# Fitting a minibinder to a bacterial PAS domain

A phenylalanine on a loop marks this site on a bacterial PAS domain-containing protein. Nearby lie leucine-rich helical surfaces and strands that mix hydrophobic side chains with arginines. The binder has 67 residues and meets the site with its first two helices.

Target sequence: MAATFEKLMNGADGGLALLQVLAENSFDSVLITDASVAGKIIFANKSFKKLTGHDTSEIIGKTPRILQGPGTDSKVIARLSDALKSGGRFEGKAINYKKDGTPFIMYWRVLPIRVGKKITAWVAIQREGSVI

Starting binder: SEIMERALETFEKGLAFLKSLMEREGPRSPDKINRAVDLLIELHIGIINGDPTEPQIRAIQDFIREN

Modelled complex:
Amino acid sequence: MAATFEKLMNGADGGLALLQVLAENSFDSVLITDASVAGKIIFANKSFKKLTGHDTSEIIGKTPRILQGPGTDSKVIARLSDALKSGGRFEGKAINYKKDGTPFIMYWRVLPIRVGKKITAWVAIQREGSVI
Amino acid sequence: SEIMERALETFEKGLAFLKSLMEREGPRSPDKINRAVDLLIELHIGIINGDPTEPQIRAIQDFIREN
């Protein structure tokens, strides 16, 4: 870990690569998406599969909307959409759905990654909240 | 800038501390490890974006002092 971190911190593309290494050490689910409005998934850590039941190979190129369903509060999703459009960070909770359809309360935050003023990726950090 | 220099220094110290913490406590302290990783992710994103914040730096410094 230490030698890899030192190399990544000094590399030209070190920011996202180091973030991915850190994310693999997290017990929270971490997604990285591209900068498109849809937010296509480019990275998911091991904890994402544990949280949601989706394998990484099946979700690359899809959007985090795959976790939403009938019980997902549209007001929370609208606030997320506003944050994405403004380039700001988001934090919230809403009902989401695992691959098998099981509902769960998801707490998550979304942060932009920038080069200069241009957003080049988004990071979502997610965990299951307590029932009730 | 001064805050960026402190952020980089704090991040480096935080990484070294995380390595030490994982060696000392790893499997026995998953919540503590997760907290350290979360703080490092937040500061790292600030560094990448060019806008690390004093609370991000302070949170890592406090974590190291407390653990």

All structures and binding outcomes here are computed predictions, not measured results. Each design is made from the best design so far and compared with it, and its mutations carry forward only if it ranks higher.

## 1. P30W

Binder P30, in helix 2, rests against the target's loop phenylalanine, F27. What happens when the proline becomes tryptophan?

Result: The calculation strongly disfavors the mutation. It yields no reliable binding pose, so the new contacts are unknown. The large indole may not fit where the compact proline sits.

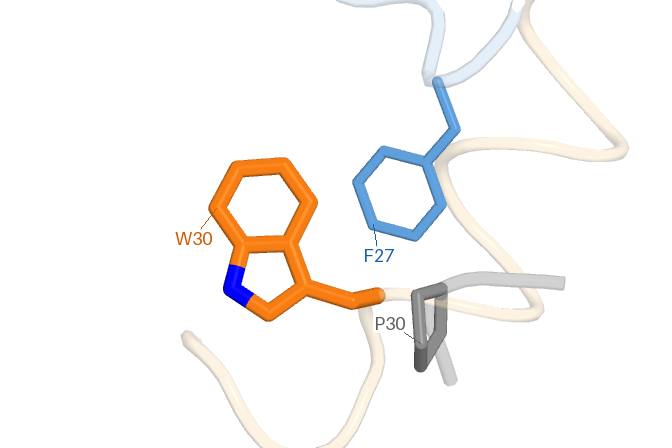
P30W beside target F27, with the old side chain in gray, the new one in orange and target residues in blue. Dashes in these pictures mark polar contacts in a single prediction; some don't hold up in repeat predictions, and the text doesn't count them.

## 2. V37S

Binder V37, in helix 2, touches target N25 and S26. How does serine fare beside these polar residues?

Result: The design ranks lower, and the binder cannot be placed with confidence. Serine offers less nonpolar surface, which may matter even among polar neighbors.

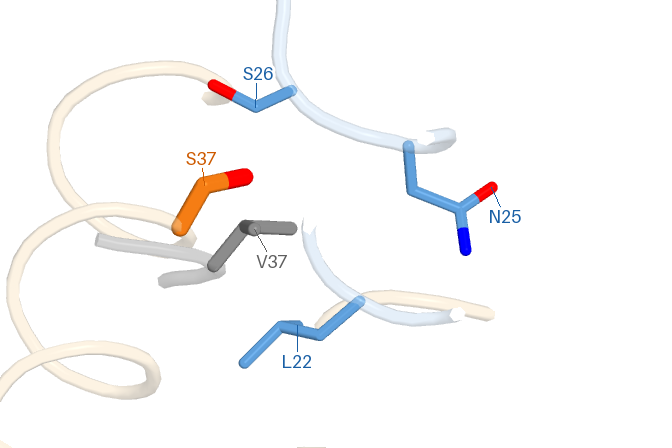
V37S with target L22, N25 and S26.

## 3. H44T

In helix 2, binder H44 hydrogen-bonds to the backbone of target G15 and lies against G15, L18, L19 and L22. What does threonine do here?

Result: H44T is predicted to strengthen binding and is carried forward. Threonine gives up the hydrogen bond but still touches target L18 and L19, while binder L8 reaches target F5. A small, partly nonpolar side chain probably suits these leucines better than a polar ring.

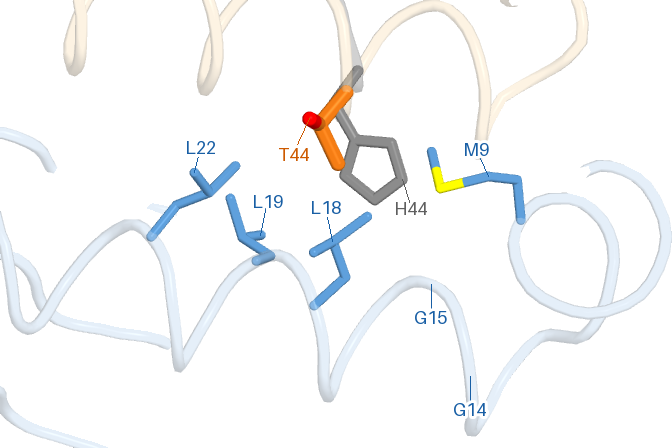
H44T with target G15, L18, L19 and L22.

## 4. F11V

Binder F11, in helix 1, now contacts target F5 and L18. How does the smaller valine compare?

Result: The calculation favors F11V, and it is kept. Valine touches only target F5, while binder L15 gains contact with target F5 and L18, and binder L8 leaves F5. Removing the ring may let helix 1 settle more comfortably.

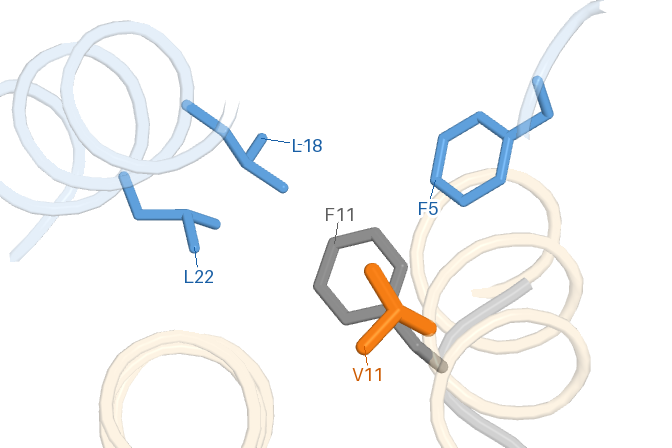
F11V with target F5, L18 and L22.

## 5. L15F

Binder L15, a turn along helix 1, sits against target F5 and L18. What is the effect of phenylalanine?

Result: L15F is computed to be unfavorable. The ring leaves target F5 and lies on L18, V21 and L22. Contacts appear elsewhere, including a salt bridge from binder D38 to target R127, so the contacts offer no clear explanation.

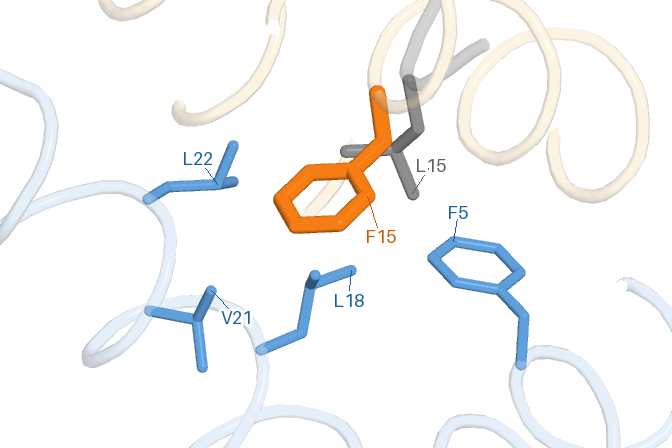
L15F with target F5, L18, V21 and L22.

## 6. I48F

Late in helix 2, binder I48 nestles among target G15, L19 and I113. How does an aromatic ring fare there?

Result: This design ranks far lower. Phenylalanine touches target G14, G15 and I113 but loses L19, and binder L8 parts from target E6 and M9. The ring may be too bulky beside the glycine loop, shifting the binder.

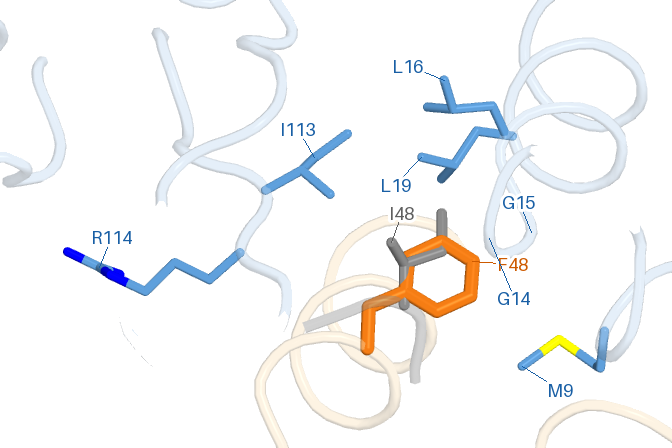
I48F with target G14, G15, L19 and I113.

## 7. D38E

Binder D38, in helix 2, forms a salt bridge with target R109 but lies near the like charge of target D28. What does a longer acid do?

Result: D38E is predicted to weaken binding. Glutamate keeps the salt bridge and escapes D28, but binder I48 loses target I113. The local relief may come at the expense of fit farther along the helix.

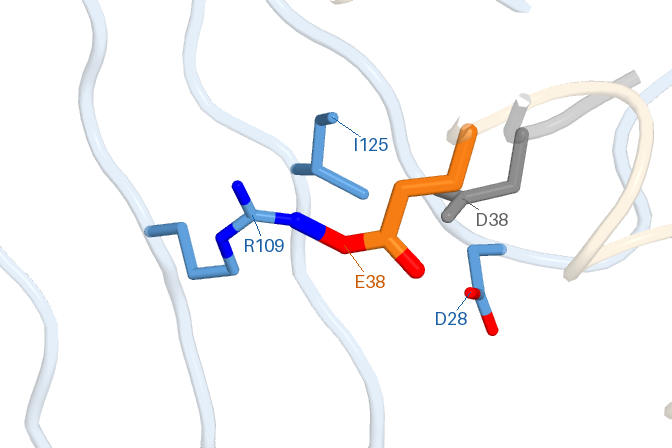
D38E with target D28, R109 and I125.

## 8. L40I

Binder L40, in helix 2, leans on target L22. Does swapping it for its isomer matter?

Result: The swap is strongly disfavored by the calculation. Isoleucine still touches L22, so the contacts do not explain the drop. Branching next to the backbone may suit this helical position poorly.

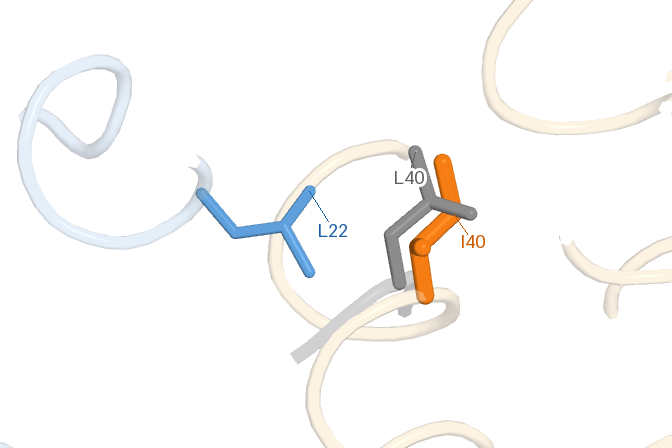
L40I with target L22.

## 9. L8K and D38Y

Binder L8, in helix 1, touches target E6 and M9, while binder D38 pairs with target R109 near D28. What follows from lysine at 8 and tyrosine at 38?

Result: The pair is computed to be favorable, and both mutations join the best design so far. K8 lies against target F5. Y38 rests on target R109 and I125 and hydrogen-bonds to R89, although binder E42 loses its salt bridge to R109. Covering the strands while removing an acid near D28 plausibly helps, but neither mutation can be credited alone.

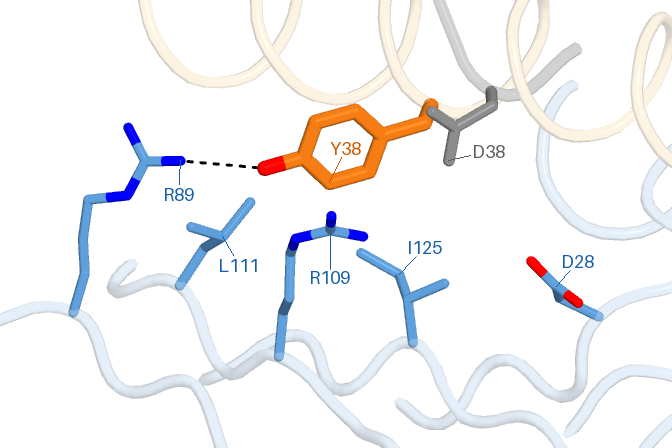
D38Y with target D28, R89, R109 and I125.

## 10. E12W and N49Y

Binder E12, in helix 1, touches target F5. Binder N49, in helix 2, hydrogen-bonds to the backbone of target P112 and R114 and contacts I113. How do aromatic residues fare at both positions?

Result: Together they are predicted to weaken binding greatly. W12 touches target M1 and F5, while Y49 trades the backbone hydrogen bonds for contact with target V115. The salt bridge from binder D51 to target R114 also goes, as does the bond from binder Y38 to target R89. These polar losses are a likely cause, though the mutations are not separated.

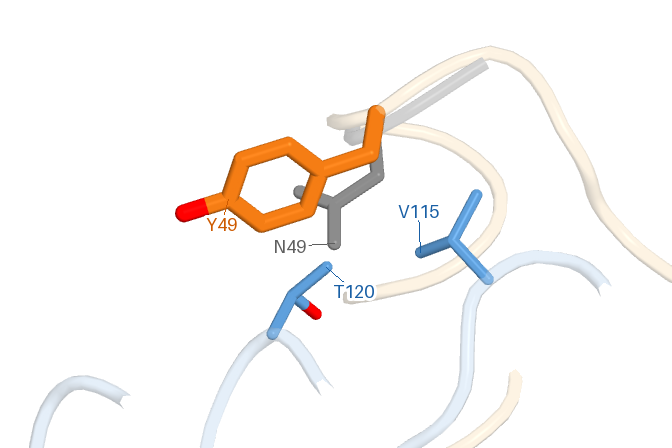
N49Y with target V115 and T120, the old binder laid onto the new pose.

## 11. Y38W

Binder Y38 covers target R109 and I125 and hydrogen-bonds to R89. What does a larger ring system change?

Result: Tryptophan ranks lower. It still meets R109 and I125 but makes no bond to R89. Either its bulk or the missing bond could be responsible.

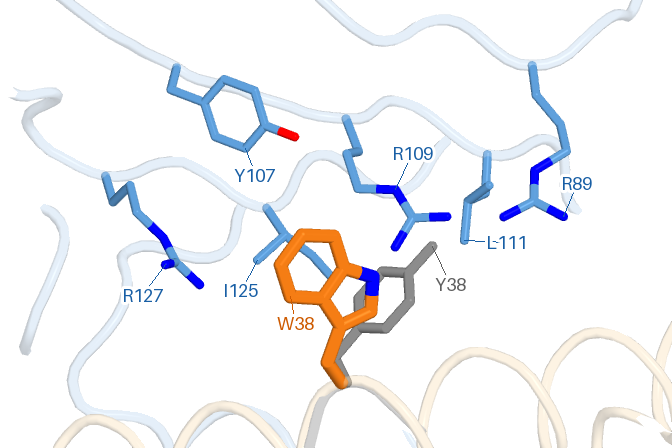
Y38W with target R89, R109 and I125.

## 12. Y38F

Binder Y38 reaches target R89 with its hydroxyl while its ring lies on R109 and I125. What if only the hydroxyl is removed?

Result: Predicted binding is about unchanged, and tyrosine stays. Phenylalanine keeps the ring contacts without the hydrogen bond. This suggests that the bond adds little, and that tryptophan's drawback is its size or shape.

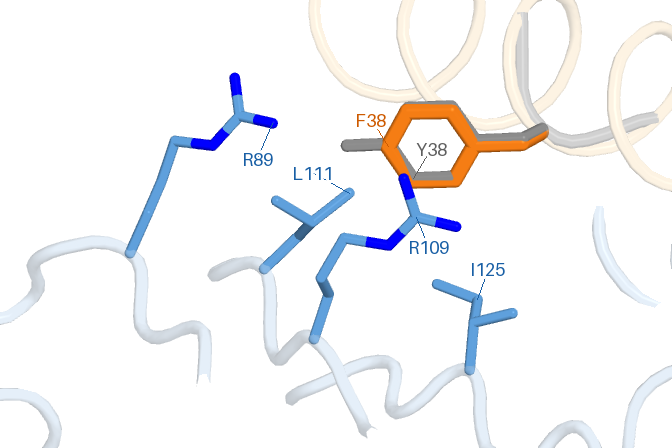
Y38F with target R89, R109, L111 and I125.

## 13. V37Y and I48S

Binder V37 contacts target L22, N25 and S26, and binder I48 contacts target G15 and L19. What happens when the first grows and the second shrinks?

Result: The calculation disfavors the pair. Y37 keeps valine's partners, but S48 only grazes target D13, L16 and R114, and binder I45 loses target I113. Reduced hydrophobic contact around position 48 is a plausible cause, although the tyrosine may contribute.

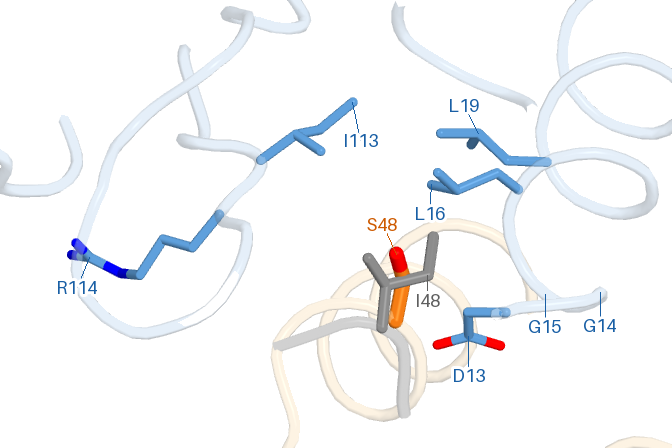
I48S with target D13, G15, L16, L19 and R114.

## 14. N49L

The amide of binder N49 bonds to the target backbone at P112 and R114. How does leucine, similar in size but nonpolar, compare?

Result: N49L is computed to be highly unfavorable. Leucine touches R114, but the backbone bonds disappear, along with binder D51's salt bridge to R114. As with tyrosine here, the likely problem is leaving the strand's backbone without its polar partner.

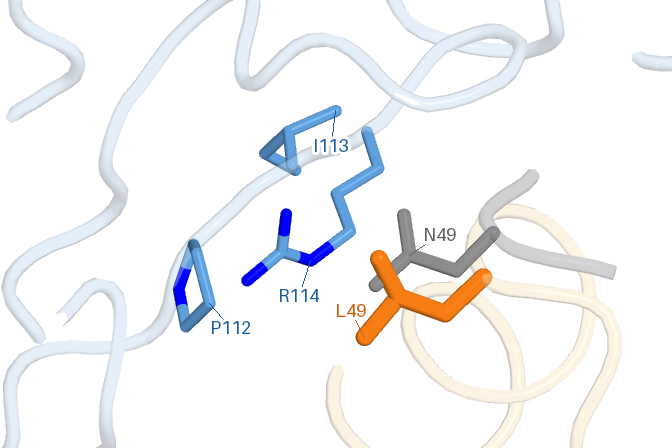
N49L with target P112, I113 and R114.

## 15. Y38S and I41V

Binder Y38 meets target R89, R109 and I125, and binder I41, a turn along helix 2, meets target L19 and L22. What comes of shortening both?

Result: The design ranks far below the best design so far. S38 hydrogen-bonds to target R109 but leaves I125, and V41 retains only L22. Binder E42 regains its salt bridge to R109, yet lost nonpolar contact probably outweighs that. Each mutation's share is unknown.

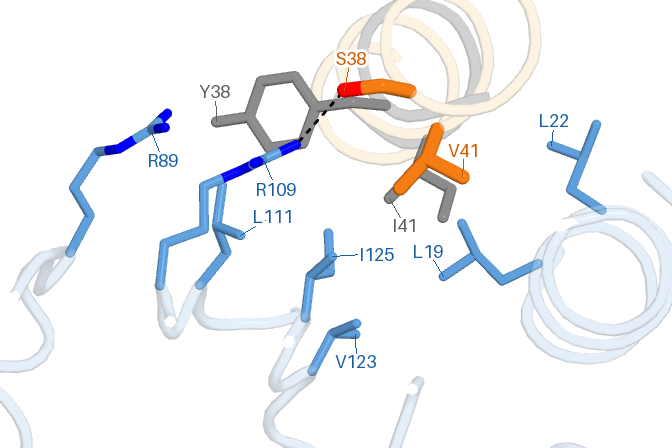
I41V and Y38S with target L19, L22, R89, R109 and I125.

## 16. I45A

Binder I45, in helix 2, touches target L19, L111, I113 and V123. What happens when it is trimmed to alanine?

Result: The design ranks about the same, so isoleucine remains. Alanine only brushes L19 and I113, while binder E42 lies more closely against target R89. The contacts do not explain why losing so much side chain costs so little.

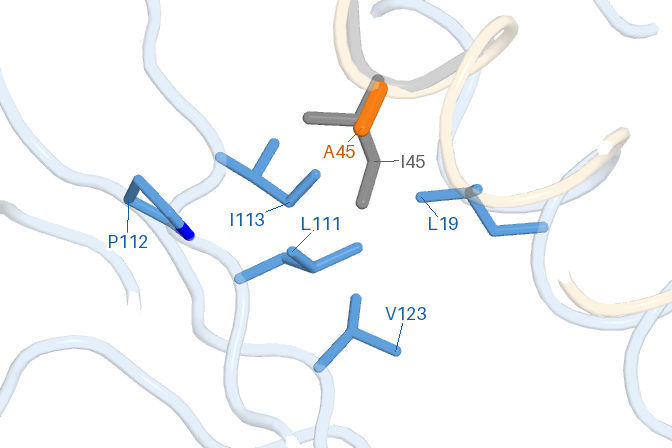
I45A with target L19, L111, I113 and V123.

## 17. L40K and I41M

Binder L40 and I41 both touch target L22, and I41 also touches L19. How do the longer, more flexible lysine and methionine fare?

Result: The combination is predicted to weaken binding. Both keep their partners, and M41 adds target I125. A charge beside L22, or the cost of ordering flexible chains, might be responsible, but the contacts do not settle it.

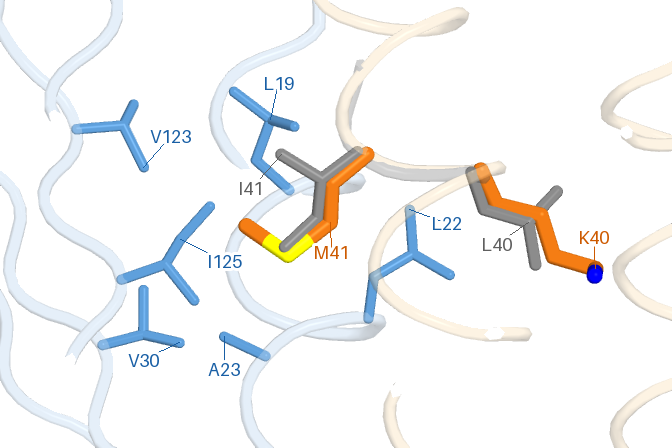
I41M and L40K with target L19, L22 and I125.

## 18. I33K

Binder I33, in helix 2, lies against target F27. What does lysine do in its place?

Result: The calculation strongly disfavors I33K. Lysine still touches F27, but binder L18 loses target N25 and binder V37 loses target L22, while other contacts form. A charged, flexible chain is probably a poorer partner for the ring and may unsettle its neighbors.

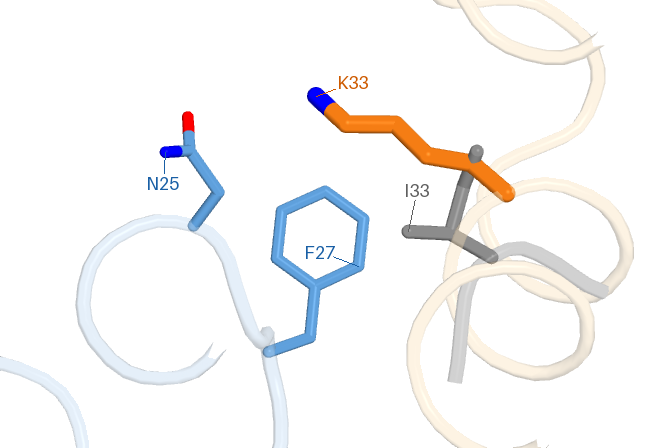
I33K with target N25 and F27.

## 19. L18Q

Binder L18, in helix 1, touches target N25. What changes when glutamine offers an amide there?

Result: The calculation shows essentially no preference, and leucine is retained. Glutamine keeps the contact and adds a hydrogen bond to N25, which may merely replace bonds both amides would make with water.

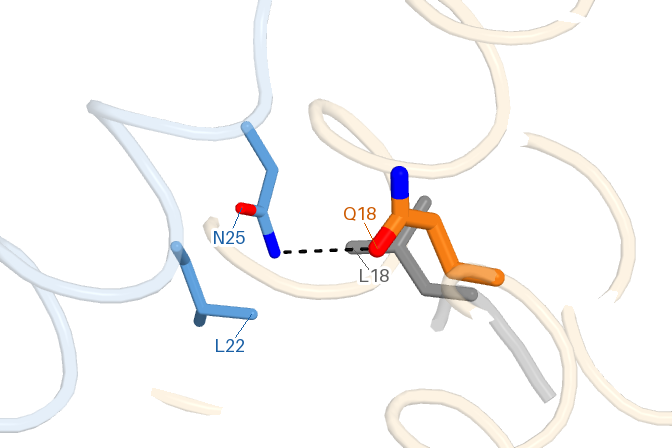
L18Q with target L22 and N25.

## The best design overall

Design 9 is the best of the series. It carries L8K, F11V, D38Y and H44T, ranks far above the start, and has a confidently predicted interface.

Final binder: SEIMERAKETVEKGLAFLKSLMEREGPRSPDKINRAVYLLIELTIGIINGDPTEPQIRAIQDFIREN

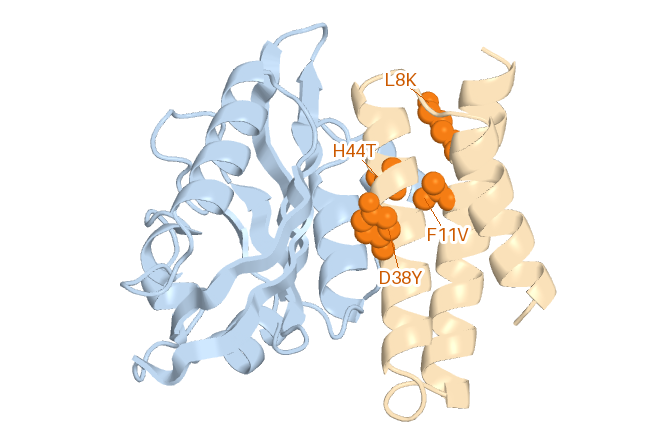
The whole final complex, with the target in pale blue, the binder in pale orange and the side chains that differ from the start as orange spheres.

## What this target wants from a binder

Helix 2 carries most of the modelled interface. Around target F27, the predictions favor the nonpolar binder residues P30 and I33, beside N34, which hydrogen-bonds to that loop but is not varied. Along the target's leucine-rich helix, they favor binder V37, L40, I41 and I48, with threonine over histidine at 44. On helix 1, they prefer aliphatic side chains to phenylalanine at 11 and 15.

Facing the target's strands, the predictions favor tyrosine or phenylalanine at binder position 38, both assessed alongside K8. They also favor asparagine at 49, bonding to the target backbone while binder D51 pairs with target R114. Binder position 45 tolerates alanine, and 18 tolerates glutamine.

The predictions argue against large rings at binder positions 30 and 48, tryptophan at 38, lysine at 33, serine at 37, isoleucine at 40 and loss of the amide at 49. Overall, they favor side chains of suitable size and shape over simply adding contacts.